# Minibinder against a DUF2147 domain: edits and their predicted effects

The binder covers a mostly greasy patch on the target, with aromatic and aliphatic side chains at its center and acidic residues around much of its rim. The target is a DUF2147 domain-containing protein from an *Uliginosibacterium* species, and the binder is a helical minibinder of 87 residues.

Target sequence: MKDRSVFVRMALALGLALGSLTASAAFDGVWRTEEGTLYRVGPCNDGWCAVYLGFGGLNSAREGCGMLLASGLRPEGESWLRGGKANSTEAGKEPKISIHALSAEKLEILLFEKHESQAERMLVQREVQHSGRCEK

Starting binder sequence: NSSDDEDELLKKLYKELGRLLIYLDISASKVDPKEMEIIKNYVEELAKSKTETSIKILKIFKKLEKSKDKKEKKKYIVEIMKLIDAQ

In silico complex, binder last:
């Protein structure tokens, strides 16, 4: 019993460590849309936030860098950030955002008003060559 | 200073295009026509300078106005922003 229990727990721990990223590693970083828009996803004062970094080039920190895309995201398991609110400019409209980590290199951003199952989805690819800062 | 005025218009246009790009990424609704009108006014004012850049921006803006879906709109917004970045 004790030997079998220890072996099972060791195998589970090794499997998890080998096959998974921490929640922060799965989401934290700079992400690029198909069109070339850059967002920073990371911790902020209100859970997790996504902020606009600019567009195109790695040093294009021009007007509007730092504009909030979403806030209030909370980890749910290893592959989800949920509970996010889009930065809406329209009173009475509060679009919701969830983020699904598909891999270390891809997120899916879900935008919806009522049901996550009906979300508009946007794929983003990890960008490793951007500092994640608006300075320069 | 007309040079300073043109630079200010380019900065305002770039900011509003960035706002529209973000809005298209996070909105389930259609593009706000009032936002398009603001952008149009900047583009048309820039075009009075008749520089190669301002005319290219105007041409791409006309395609943006005719575009039918978010993907096309994002494409043309990005093209204009690239031209401004190249200044």
């Amino acid at each position: 019993m004790k030997d079998r229990s220890v072996f099972v727990r060791m195998a589970l721990a090794l499997g998890l460590a080998l096959g998974s990223l921490t929640a922060s590693a799965a989401f934290d970083g700079v992400w690029r849309t198909e069109e070339g828009t850059l967002y920073r996803v990371g911790p902020c004062n209100d859970g997790w936030c996504a902020v606009y970094l600019g567009f195109g080039g790695l040093n294009s920190a021009r007007e509007g860098c730092g504009m909030l895309l979403a806030s209030g995201l909370r980890p749910e398991g290893e592959s989800w950030l949920r509970g996010g609110k889009a930065n809406s400019t329209e009173a009475g409209k509060e679009p919701k955002i969830s983020i699904h980590a598909l891999s270390a290199e891809k997120l899916e951003i879900l935008l919806f008003e009522k049901h996550e199952s009906q979300a508009e989805r946007m794929l983003v690819q990890r960008e490793v060559q951007h500092s994640g800062r608006c300075e320069k | 200073n007309s040079s300073d005025d043109e630079d200010e218009l380019l900065k305002k246009l770039y900011k509003e295009l960035g706002r529209l790009l973000i809005y298209l990424d996070i909105s389930a609704s259609k593009v706000d026509p009032k936002e398009m009108e603001i952008i149009k006014n900047y583009v048309e004012e820039l075009a009075k300078s008749k520089t190669e850049t301002s005319i290219k921006i105007l041409k791409i803006f006309k395609k943006l106005e005719k575009s039918k879906d978010k993907k096309e709109k994002k494409k043309y917004i990005v093209e204009i922003m690239k031209l401004i970045d190249a200044q």

On the target, the greasy center includes Tyr52, Phe55, Met67, Leu69, Ala86 and Ile97. Glu35, Glu63 and Glu120 bring negative charge to the edges, and Arg62 adds one positive charge. In the starting design, the binder's first helix crosses the center with Ile22 and Ile26, while its last helix places Val78, Met81 and Lys82 near Phe55. Lys70 of the binder forms a salt bridge with the target's Glu120.

Every effect reported here rests on how a structure prediction model scored the modelled interface; neither the structures nor the outcomes were measured in a laboratory.

Each design below is compared with the template, meaning the best design up to that point. An edit enters the template only where the text says so.

## Ile26Asn

This edit put a polar amide in place of a large aliphatic side chain near the end of the binder's first helix. It was predicted to destabilize the complex strongly, and the template stayed unchanged. Ile26 had rested against the target's Leu69, Ala86 and Ile97. Asn26 had no reliably modelled position, so its new contacts cannot be read. A likely reason for the loss is that a polar side chain suits this greasy surface poorly.

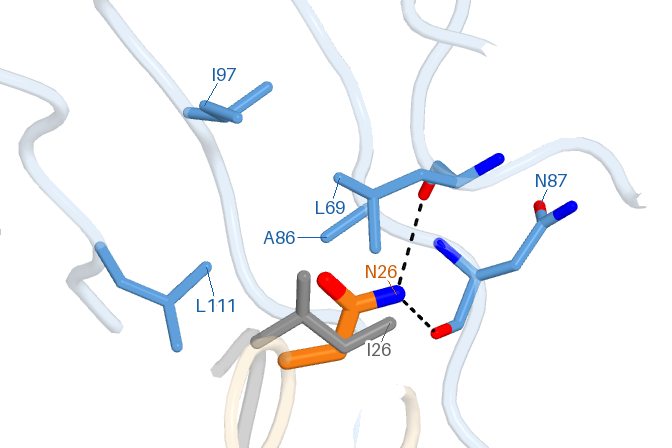
Close-up of Ile26Asn, with the old side chain in gray, the new one in orange and the target's Leu69, Ala86, Asn87, Ile97 and Leu111 in blue. Here and below, any dashes link polar atoms that lie close in one sampled model; the description keeps to bonds found in a majority of the models.

## Ala28Arg

Here a long, positively charged side chain replaced a methyl group in the loop after the first helix. The edit was predicted to be neutral, and it was not carried forward. Ala28 had only grazed the target's Leu111, Glu113 and Glu120. Arg28 lay against Leu111 and formed a hydrogen bond to the backbone of Gln118. These added contacts brought no predicted gain, perhaps because holding a long, flexible side chain in place offsets what it earns.

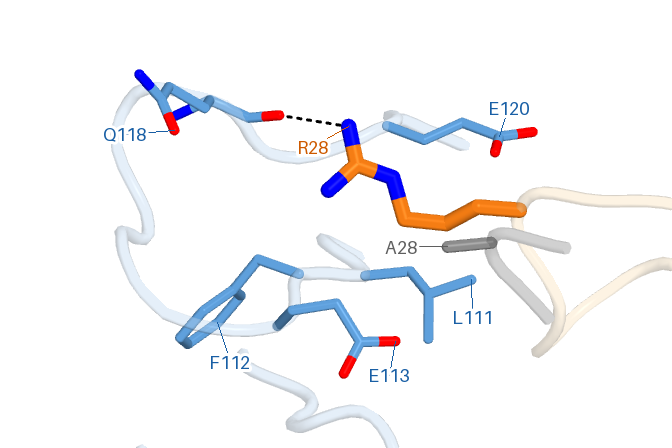
Close-up of Ala28Arg beside the target's Leu111, Phe112, Glu113, Gln118 and Glu120.

## Lys71Arg

Lys71 sits on the binder's last helix, and this edit exchanged one positively charged side chain for another. The design was predicted to bind about as well as the template, which was kept. Lys71 had made only slight contact with the target's Glu34, whereas Arg71 formed a salt bridge with it. The charges match, but the extra pairing did not register as an improvement. It may lie too near the solvent to count for much.

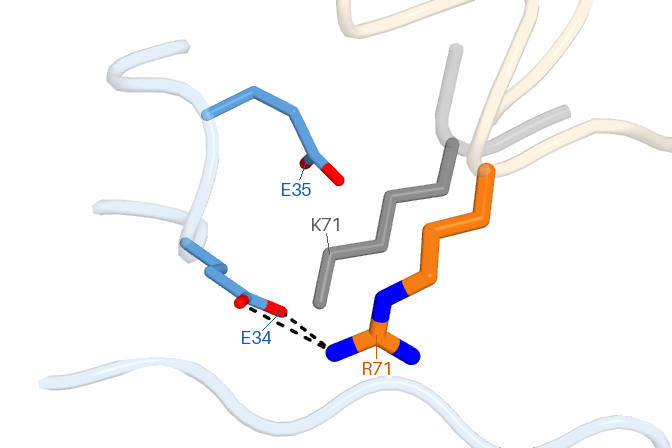
Close-up of Lys71Arg near the target's Glu34 and Glu35.

## Met81Phe

On the last helix, a flexible thioether side chain gave way to an aromatic ring. The edit was predicted to be beneficial, and Phe81 joined the template. Both side chains rested against the target's Phe55, so the contact itself was kept. Elsewhere, the binder's Lys74 gained a salt bridge with the target's Glu35. An aromatic ring may simply suit an aromatic neighbor better than methionine does, though the new salt bridge could also have contributed.

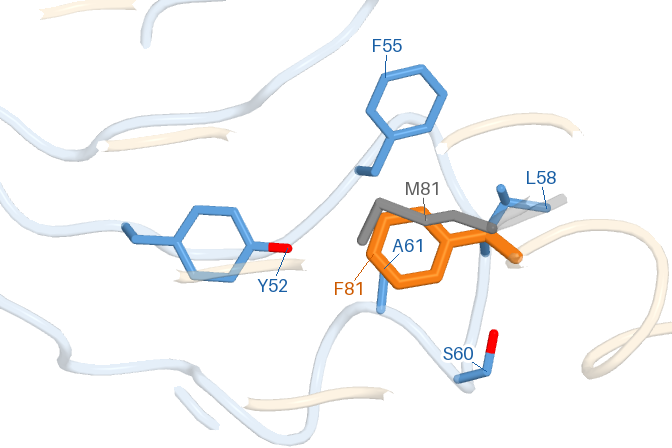
Close-up of Met81Phe with the target's Tyr52, Phe55, Leu58, Ser60 and Ala61.

## Gly18Ile

Gly18 faces the target from the middle of the first helix, and this edit gave it a bulky, branched side chain. The design was predicted to bind worse, so glycine stayed. Gly18 had only brushed the target's Tyr52 and Met67. Ile18 made fuller contact with Tyr52, Ala61 and Gly64, yet the prediction still fell. Crowding is a plausible reason: a large side chain may not fit between closely spaced surfaces without disturbing them.

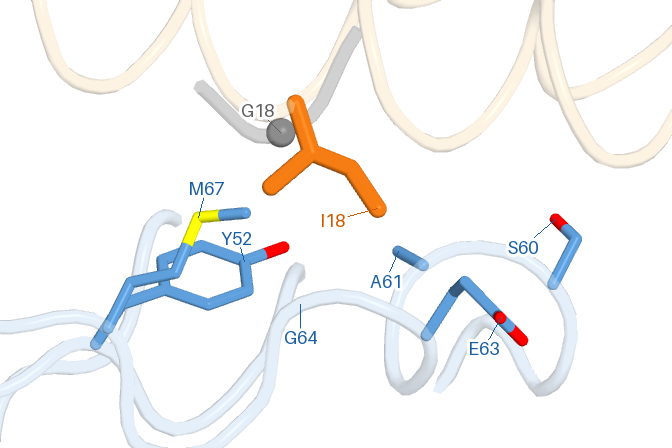
Close-up of Gly18Ile among the target's Tyr52, Ser60, Ala61, Glu63, Gly64 and Met67.

## Asp32Asn

This edit removed a negative charge from the loop after the first helix while hardly changing the side chain's size. It was predicted to be highly deleterious, and Asp32 was retained. Asp32 had touched the target's Thr89 only lightly, and Asn32 did much the same with Thr89 and Glu90. The binder's Ile22 even gained contact with the target's Tyr39. Nothing in these contacts accounts for so large a loss, and its cause remains open.

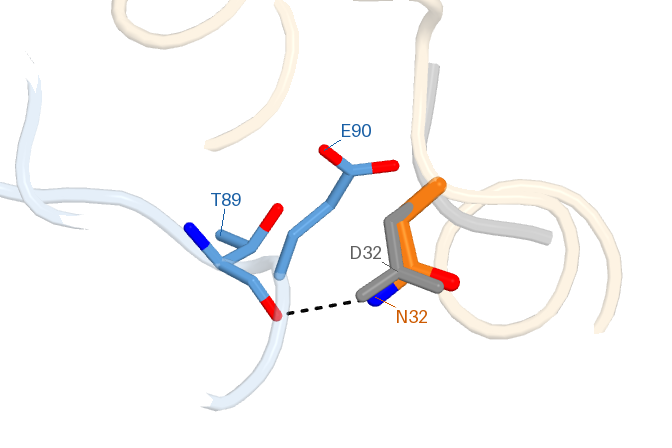
Close-up of Asp32Asn beside the target's Thr89 and Glu90.

## Ile22Asp

Ile22 lies on the first helix over the center of the patch, where this edit introduced a negative charge. The complex was predicted to be strongly destabilized, and the edit was dropped. Ile22 had nestled against the target's Tyr52, Met67 and Leu69. Asp22 could not be placed with confidence. The probable reason is that a charged side chain gives up its water at a greasy surface and gets little in return.

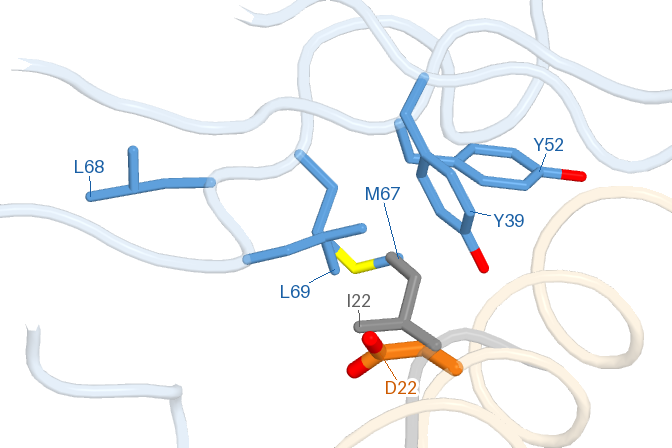
Close-up of Ile22Asp with the target's Tyr39, Tyr52, Met67, Leu68 and Leu69.

## Ile22Val

The same position now received a slightly shorter aliphatic side chain. The edit was predicted to stabilize the complex, and Val22 entered the template. Val22 kept contact with the target's Tyr52 and Leu69 but lost Met67. In the nearby loop, the binder's Ser27 gained a hydrogen bond with the target's Glu90. Valine preserves the greasy character of the position, and its smaller size may ease the fit, although the contacts do not show why it should surpass isoleucine.

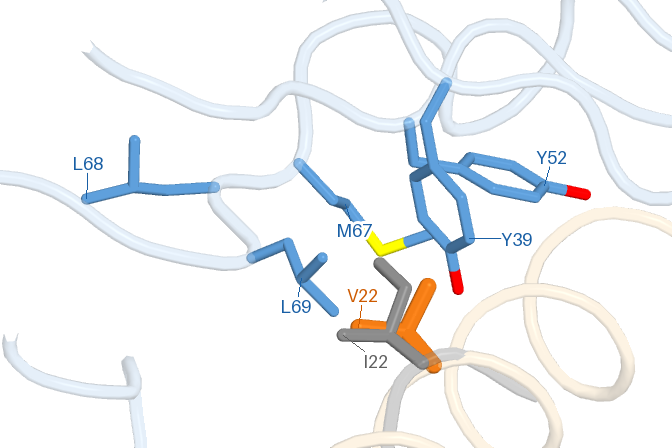
Close-up of Ile22Val with the target's Tyr39, Tyr52, Met67, Leu68 and Leu69.

## Ile26Ala + Asp32Phe

Two edits were made together: a large aliphatic side chain was cut to a methyl group at the end of the first helix, and an acidic one became aromatic in the following loop. The pair was predicted to bind much better, and both edits were carried forward. Ile26 had touched the target's Leu69, Ala86 and Asn87; Ala26 kept only Asn87. Asp32 had no steady contact with the target, and Phe32 merely grazed Thr89. So few contacts do not explain so large a gain, and the two edits were not tested apart.

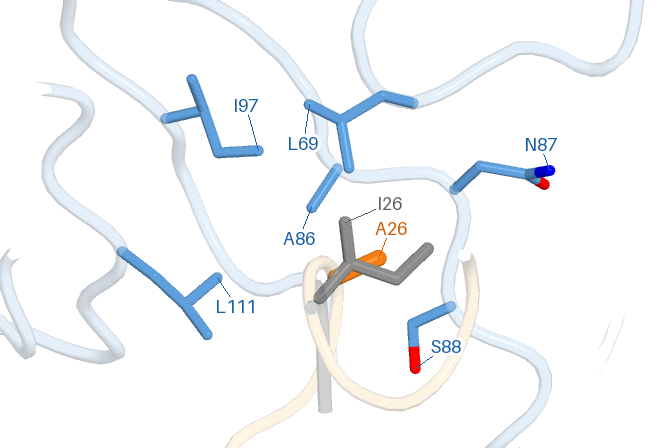
Close-up of Ile26Ala with the target's Leu69, Ala86, Asn87, Ser88, Ile97 and Leu111.

## Tyr14Ala + Gly18Ala + Arg19Ala + Asp69Thr

Three of these edits placed alanine along the first helix, and the fourth replaced an acidic side chain with threonine in the loop before the last helix. Together they were predicted to be beneficial, and all four joined the template.

Tyr14 had leaned on the target's Arg62, while Ala14 sat against Ser60 and Glu63. Ala18 gained firmer contact with Tyr52, and Ala19 kept the contact that Arg19 had made with Met67. Position 69 had no steady contact before or after. The binder's Val22 and Tyr23 now reached Met67, and its Glu35 formed a hydrogen bond with the target's Thr89. In exchange, the contacts of Leu21 with Thr37, Val78 with the target's Glu35, and Phe81 with Phe55 were lost. Smaller side chains may have let the helix sit more snugly, but the four edits cannot be credited separately.

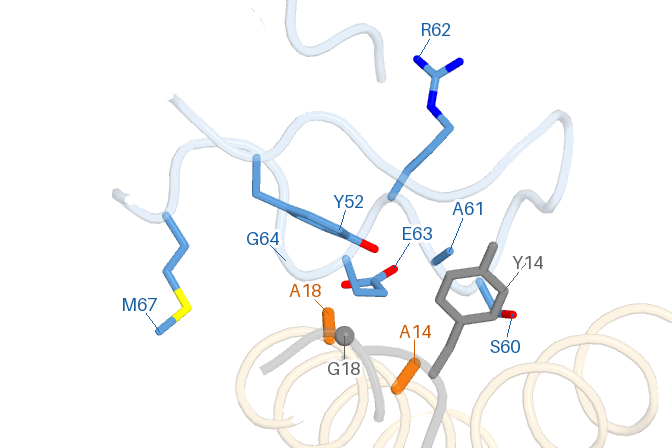
Close-up of Tyr14Ala and Gly18Ala with the target's Tyr52, Ser60, Ala61, Arg62, Glu63, Gly64 and Met67.

## Ala14Val + Lys15Met + Ser27Gly + Glu35Asp

This design enlarged Ala14, removed the charge of Lys15, stripped the side chain from Ser27 and shortened the binder's Glu35. It was predicted to bind worse, and none of the edits was kept. Val14 touched the target's Ser60 and Glu63 just as Ala14 had, and Met15 lay against Glu63 and Gly64. Gly27 lost the hydrogen bond with Glu90, and Asp35 lost the one with Thr89. Ser29 gained a hydrogen bond from its backbone to Glu90, and Phe32 settled against Thr89 and Glu90. Losing a positive charge beside Glu63 may have contributed, but the edits were not separated.

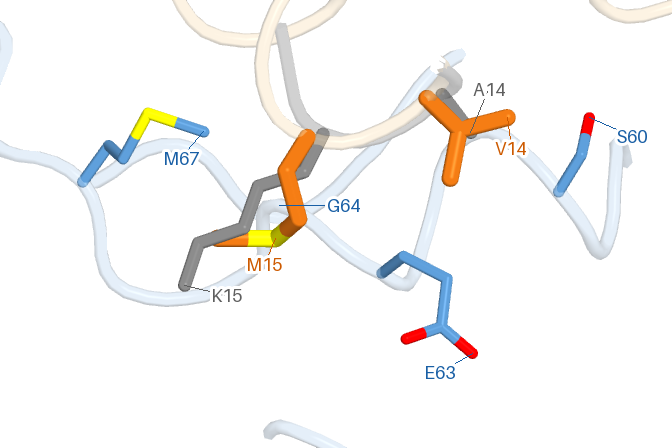
Close-up of Ala14Val and Lys15Met with the target's Ser60, Glu63, Gly64 and Met67.

## Lys11Leu + Ala18Gln + Glu35Arg + Asp85Glu

Three of these edits changed charged positions: Lys11 on the first helix, Glu35 on the second and Asp85 on the last. The other put a longer polar side chain at position 18. The combination was predicted to be highly deleterious, and the template was left as it was.

The binder also settled in a different pose. Leu11 lost the contact with the target's Glu63, and Glu85 lost all of Asp85's contacts with Leu58, Asn59 and Ser60. Gln18 moved from Tyr52 to Met67 and formed a hydrogen bond with Asn87. Arg35 formed a hydrogen bond with Ser88 and a salt bridge with Glu90. Evidently these new polar contacts did not compensate, but with the whole pose shifted, no single edit can be blamed.

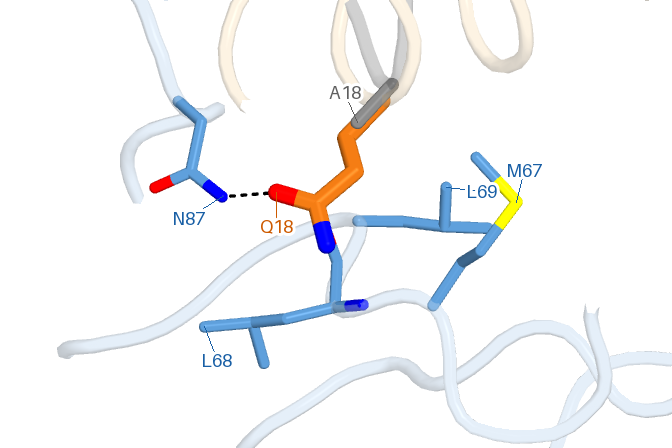
Close-up of Ala18Gln with the old binder laid onto the new pose, showing the target's Met67, Leu68, Leu69 and Asn87.

## Tyr23Asn

Tyr23, toward the end of the first helix, was exchanged for a smaller polar residue. The effect was predicted to be neutral, and tyrosine remained. Tyr23 had rested against the target's Met67 and Thr89. Asn23 gave up Met67 but made hydrogen bonds with Thr89, including one to its backbone. Nearby, the binder's Ser27 switched its hydrogen bond from Glu90 to Ser88, and Val22 lost Met67. The new polar contacts probably offset the lost greasy ones.

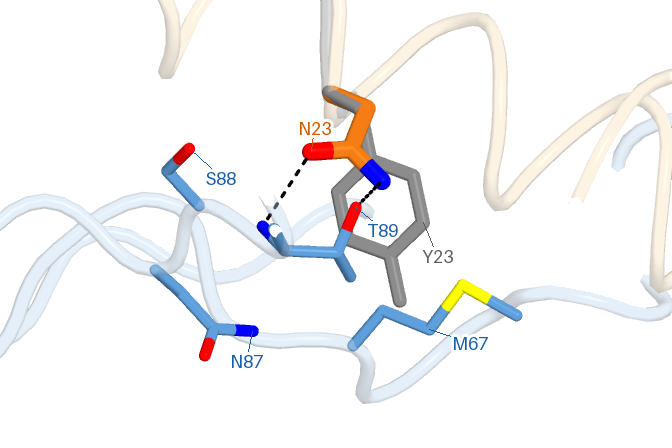
Close-up of Tyr23Asn with the target's Met67, Asn87, Ser88 and Thr89.

## Val78Gly

On the last helix, this edit removed an aliphatic side chain altogether. The design was predicted to bind about as well as the template, and Val78 was kept. Val78 had pressed against the target's Phe55, while Gly78 only skimmed Phe55 and Leu58. The binder's Phe81 took up contact with both of those residues, which may have covered the loss. Asp85 gave up its packing against Ser60.

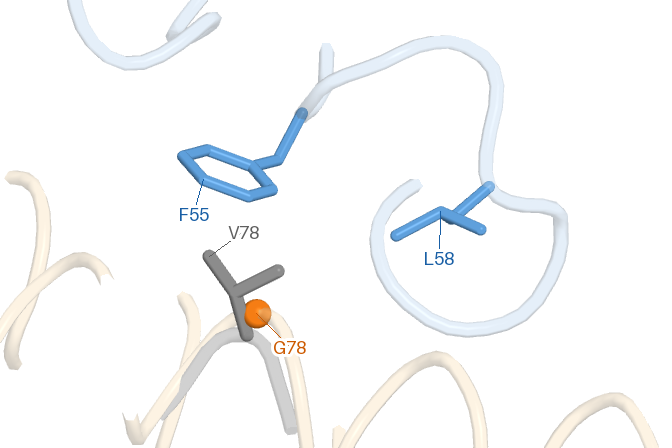
Close-up of Val78Gly beside the target's Phe55 and Leu58.

## Glu35Lys

At the binder's Glu35, on its second helix, this edit reversed the charge. It was predicted to make no real difference, and glutamate stayed in the template. The hydrogen bond between Glu35 and the target's Thr89 disappeared, and the backbone of Lys35 formed one with Glu90 instead. The binder's Ser27 and Ser29 lost their own hydrogen bonds with Glu90, and Ala26 lost contact with Asn87. That so much rearranged at no predicted cost suggests these rim contacts contribute little individually.

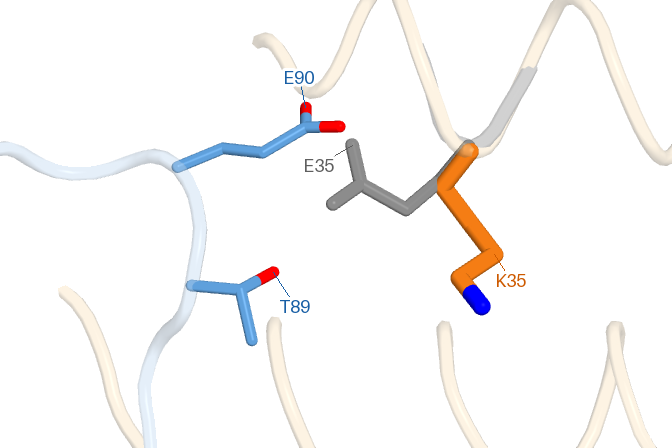
Close-up of Glu35Lys beside the target's Thr89 and Glu90.

## Ala14Gln + Lys15Arg + Asp25Asn + Glu35Gln

These four edits enlarged Ala14 with a polar side chain, swapped one positive charge for another at position 15, and neutralized the acids at positions 25 and 35. Together they were predicted to destabilize the complex strongly, and none was adopted. In the template, Ala14 and Lys15 lay against the target's Glu63, Asp25 formed a hydrogen bond with Tyr39 and touched Met122, and Glu35 was bonded to Thr89. None of the four new side chains had a trustworthy position. The contacts therefore cannot show which edit did the damage.

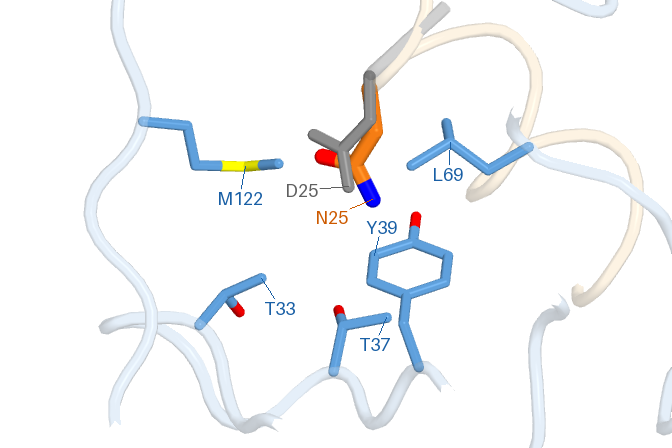
Close-up of Asp25Asn, with the variant laid onto the earlier design's pose, and the target's Thr33, Thr37, Tyr39, Leu69 and Met122.

## Ala14Leu

Position 14 on the first helix was tried again, this time with a larger aliphatic side chain. The edit was predicted to be neutral, and alanine stayed. Leu14 touched the target's Ser60 and Glu63, as Ala14 had. The binder's Asp85 lost its packing against Ser60. Extra greasy bulk beside a polar and an acidic residue probably has little to gain.

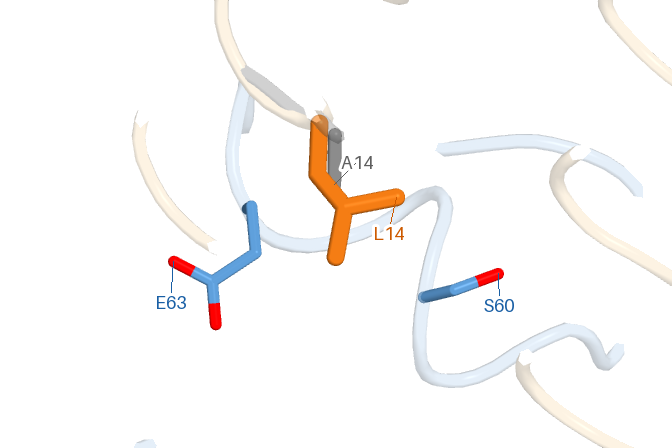
Close-up of Ala14Leu beside the target's Ser60 and Glu63.

## Asp85Thr

Near the end of the last helix, this edit traded an acidic side chain for a smaller, uncharged one that can still form hydrogen bonds. The complex was predicted to be neither stabilized nor destabilized, and Asp85 was kept. Asp85 had lain against the target's Leu58, Asn59 and Ser60, with hydrogen bonds to Ser60 and to the backbone of Asn59 and Ser60. Thr85 kept the bonds to Ser60 but lost the one to Asn59. Retaining the Ser60 bonds may be enough to hold the prediction level.

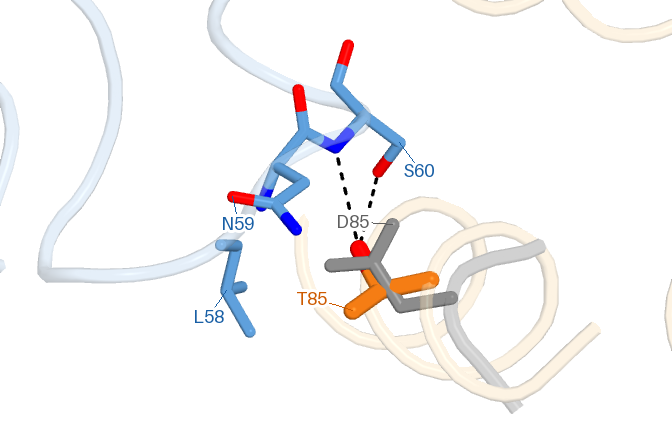
Close-up of Asp85Thr with the target's Leu58, Asn59 and Ser60.

## The best design

The best design was the template formed by the Tyr14Ala + Gly18Ala + Arg19Ala + Asp69Thr step, which also carried Met81Phe, Ile22Val, Ile26Ala and Asp32Phe. It was predicted to bind far better than the starting design.

Final binder sequence: NSSDDEDELLKKLAKELAALLVYLDASASKVFPKEMEIIKNYVEELAKSKTETSIKILKIFKKLEKSKTKKEKKKYIVEIFKLIDAQ

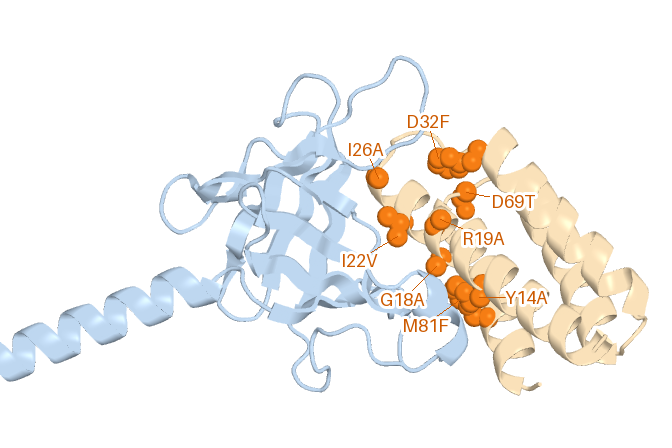
The whole final complex, with the target in pale blue, the binder in pale orange and the side chains that differ from the start as orange spheres.

## What this target wants from a binder

The predictions favor a first helix that lies close over the greasy center. Position 22 should be aliphatic: valine was favored over isoleucine, and aspartate was strongly disfavored. At position 18, alanine belonged to a favored combination, while isoleucine alone was disfavored, so a small side chain looks safest. Position 26 should avoid asparagine; alanine appeared there in a strongly favored pair, although its share of that gain is unknown. Position 14 accepted alanine or leucine equally well.

On the last helix, phenylalanine was favored at position 81, near Phe55 and the neighboring Ser60 and Ala61 of the target. Position 78 appears tolerant, since even glycine was predicted to be neutral. Position 85 accepted aspartate or threonine, both able to form hydrogen bonds with Ser60.

Around the acidic rim, positive charge is the sensible match. Lys70 and Lys74 of the binder form salt bridges with the target's Glu120 and Glu35 in the final model, though neither lysine was itself varied. Lys11 and Lys15 sit near Glu63, and they were replaced only within disfavored combinations, so keeping them is prudent rather than proven. Additional rim contacts, as with arginine at positions 28 and 71, brought no predicted gain.

Position 32 calls for caution: asparagine was strongly disfavored and phenylalanine came with a strongly favored pair, yet the contacts explain neither result. Overall, the predictions favor keeping the center greasy and closely fitted, and avoiding polar or charged side chains at positions 22 and 26 and bulk at position 18.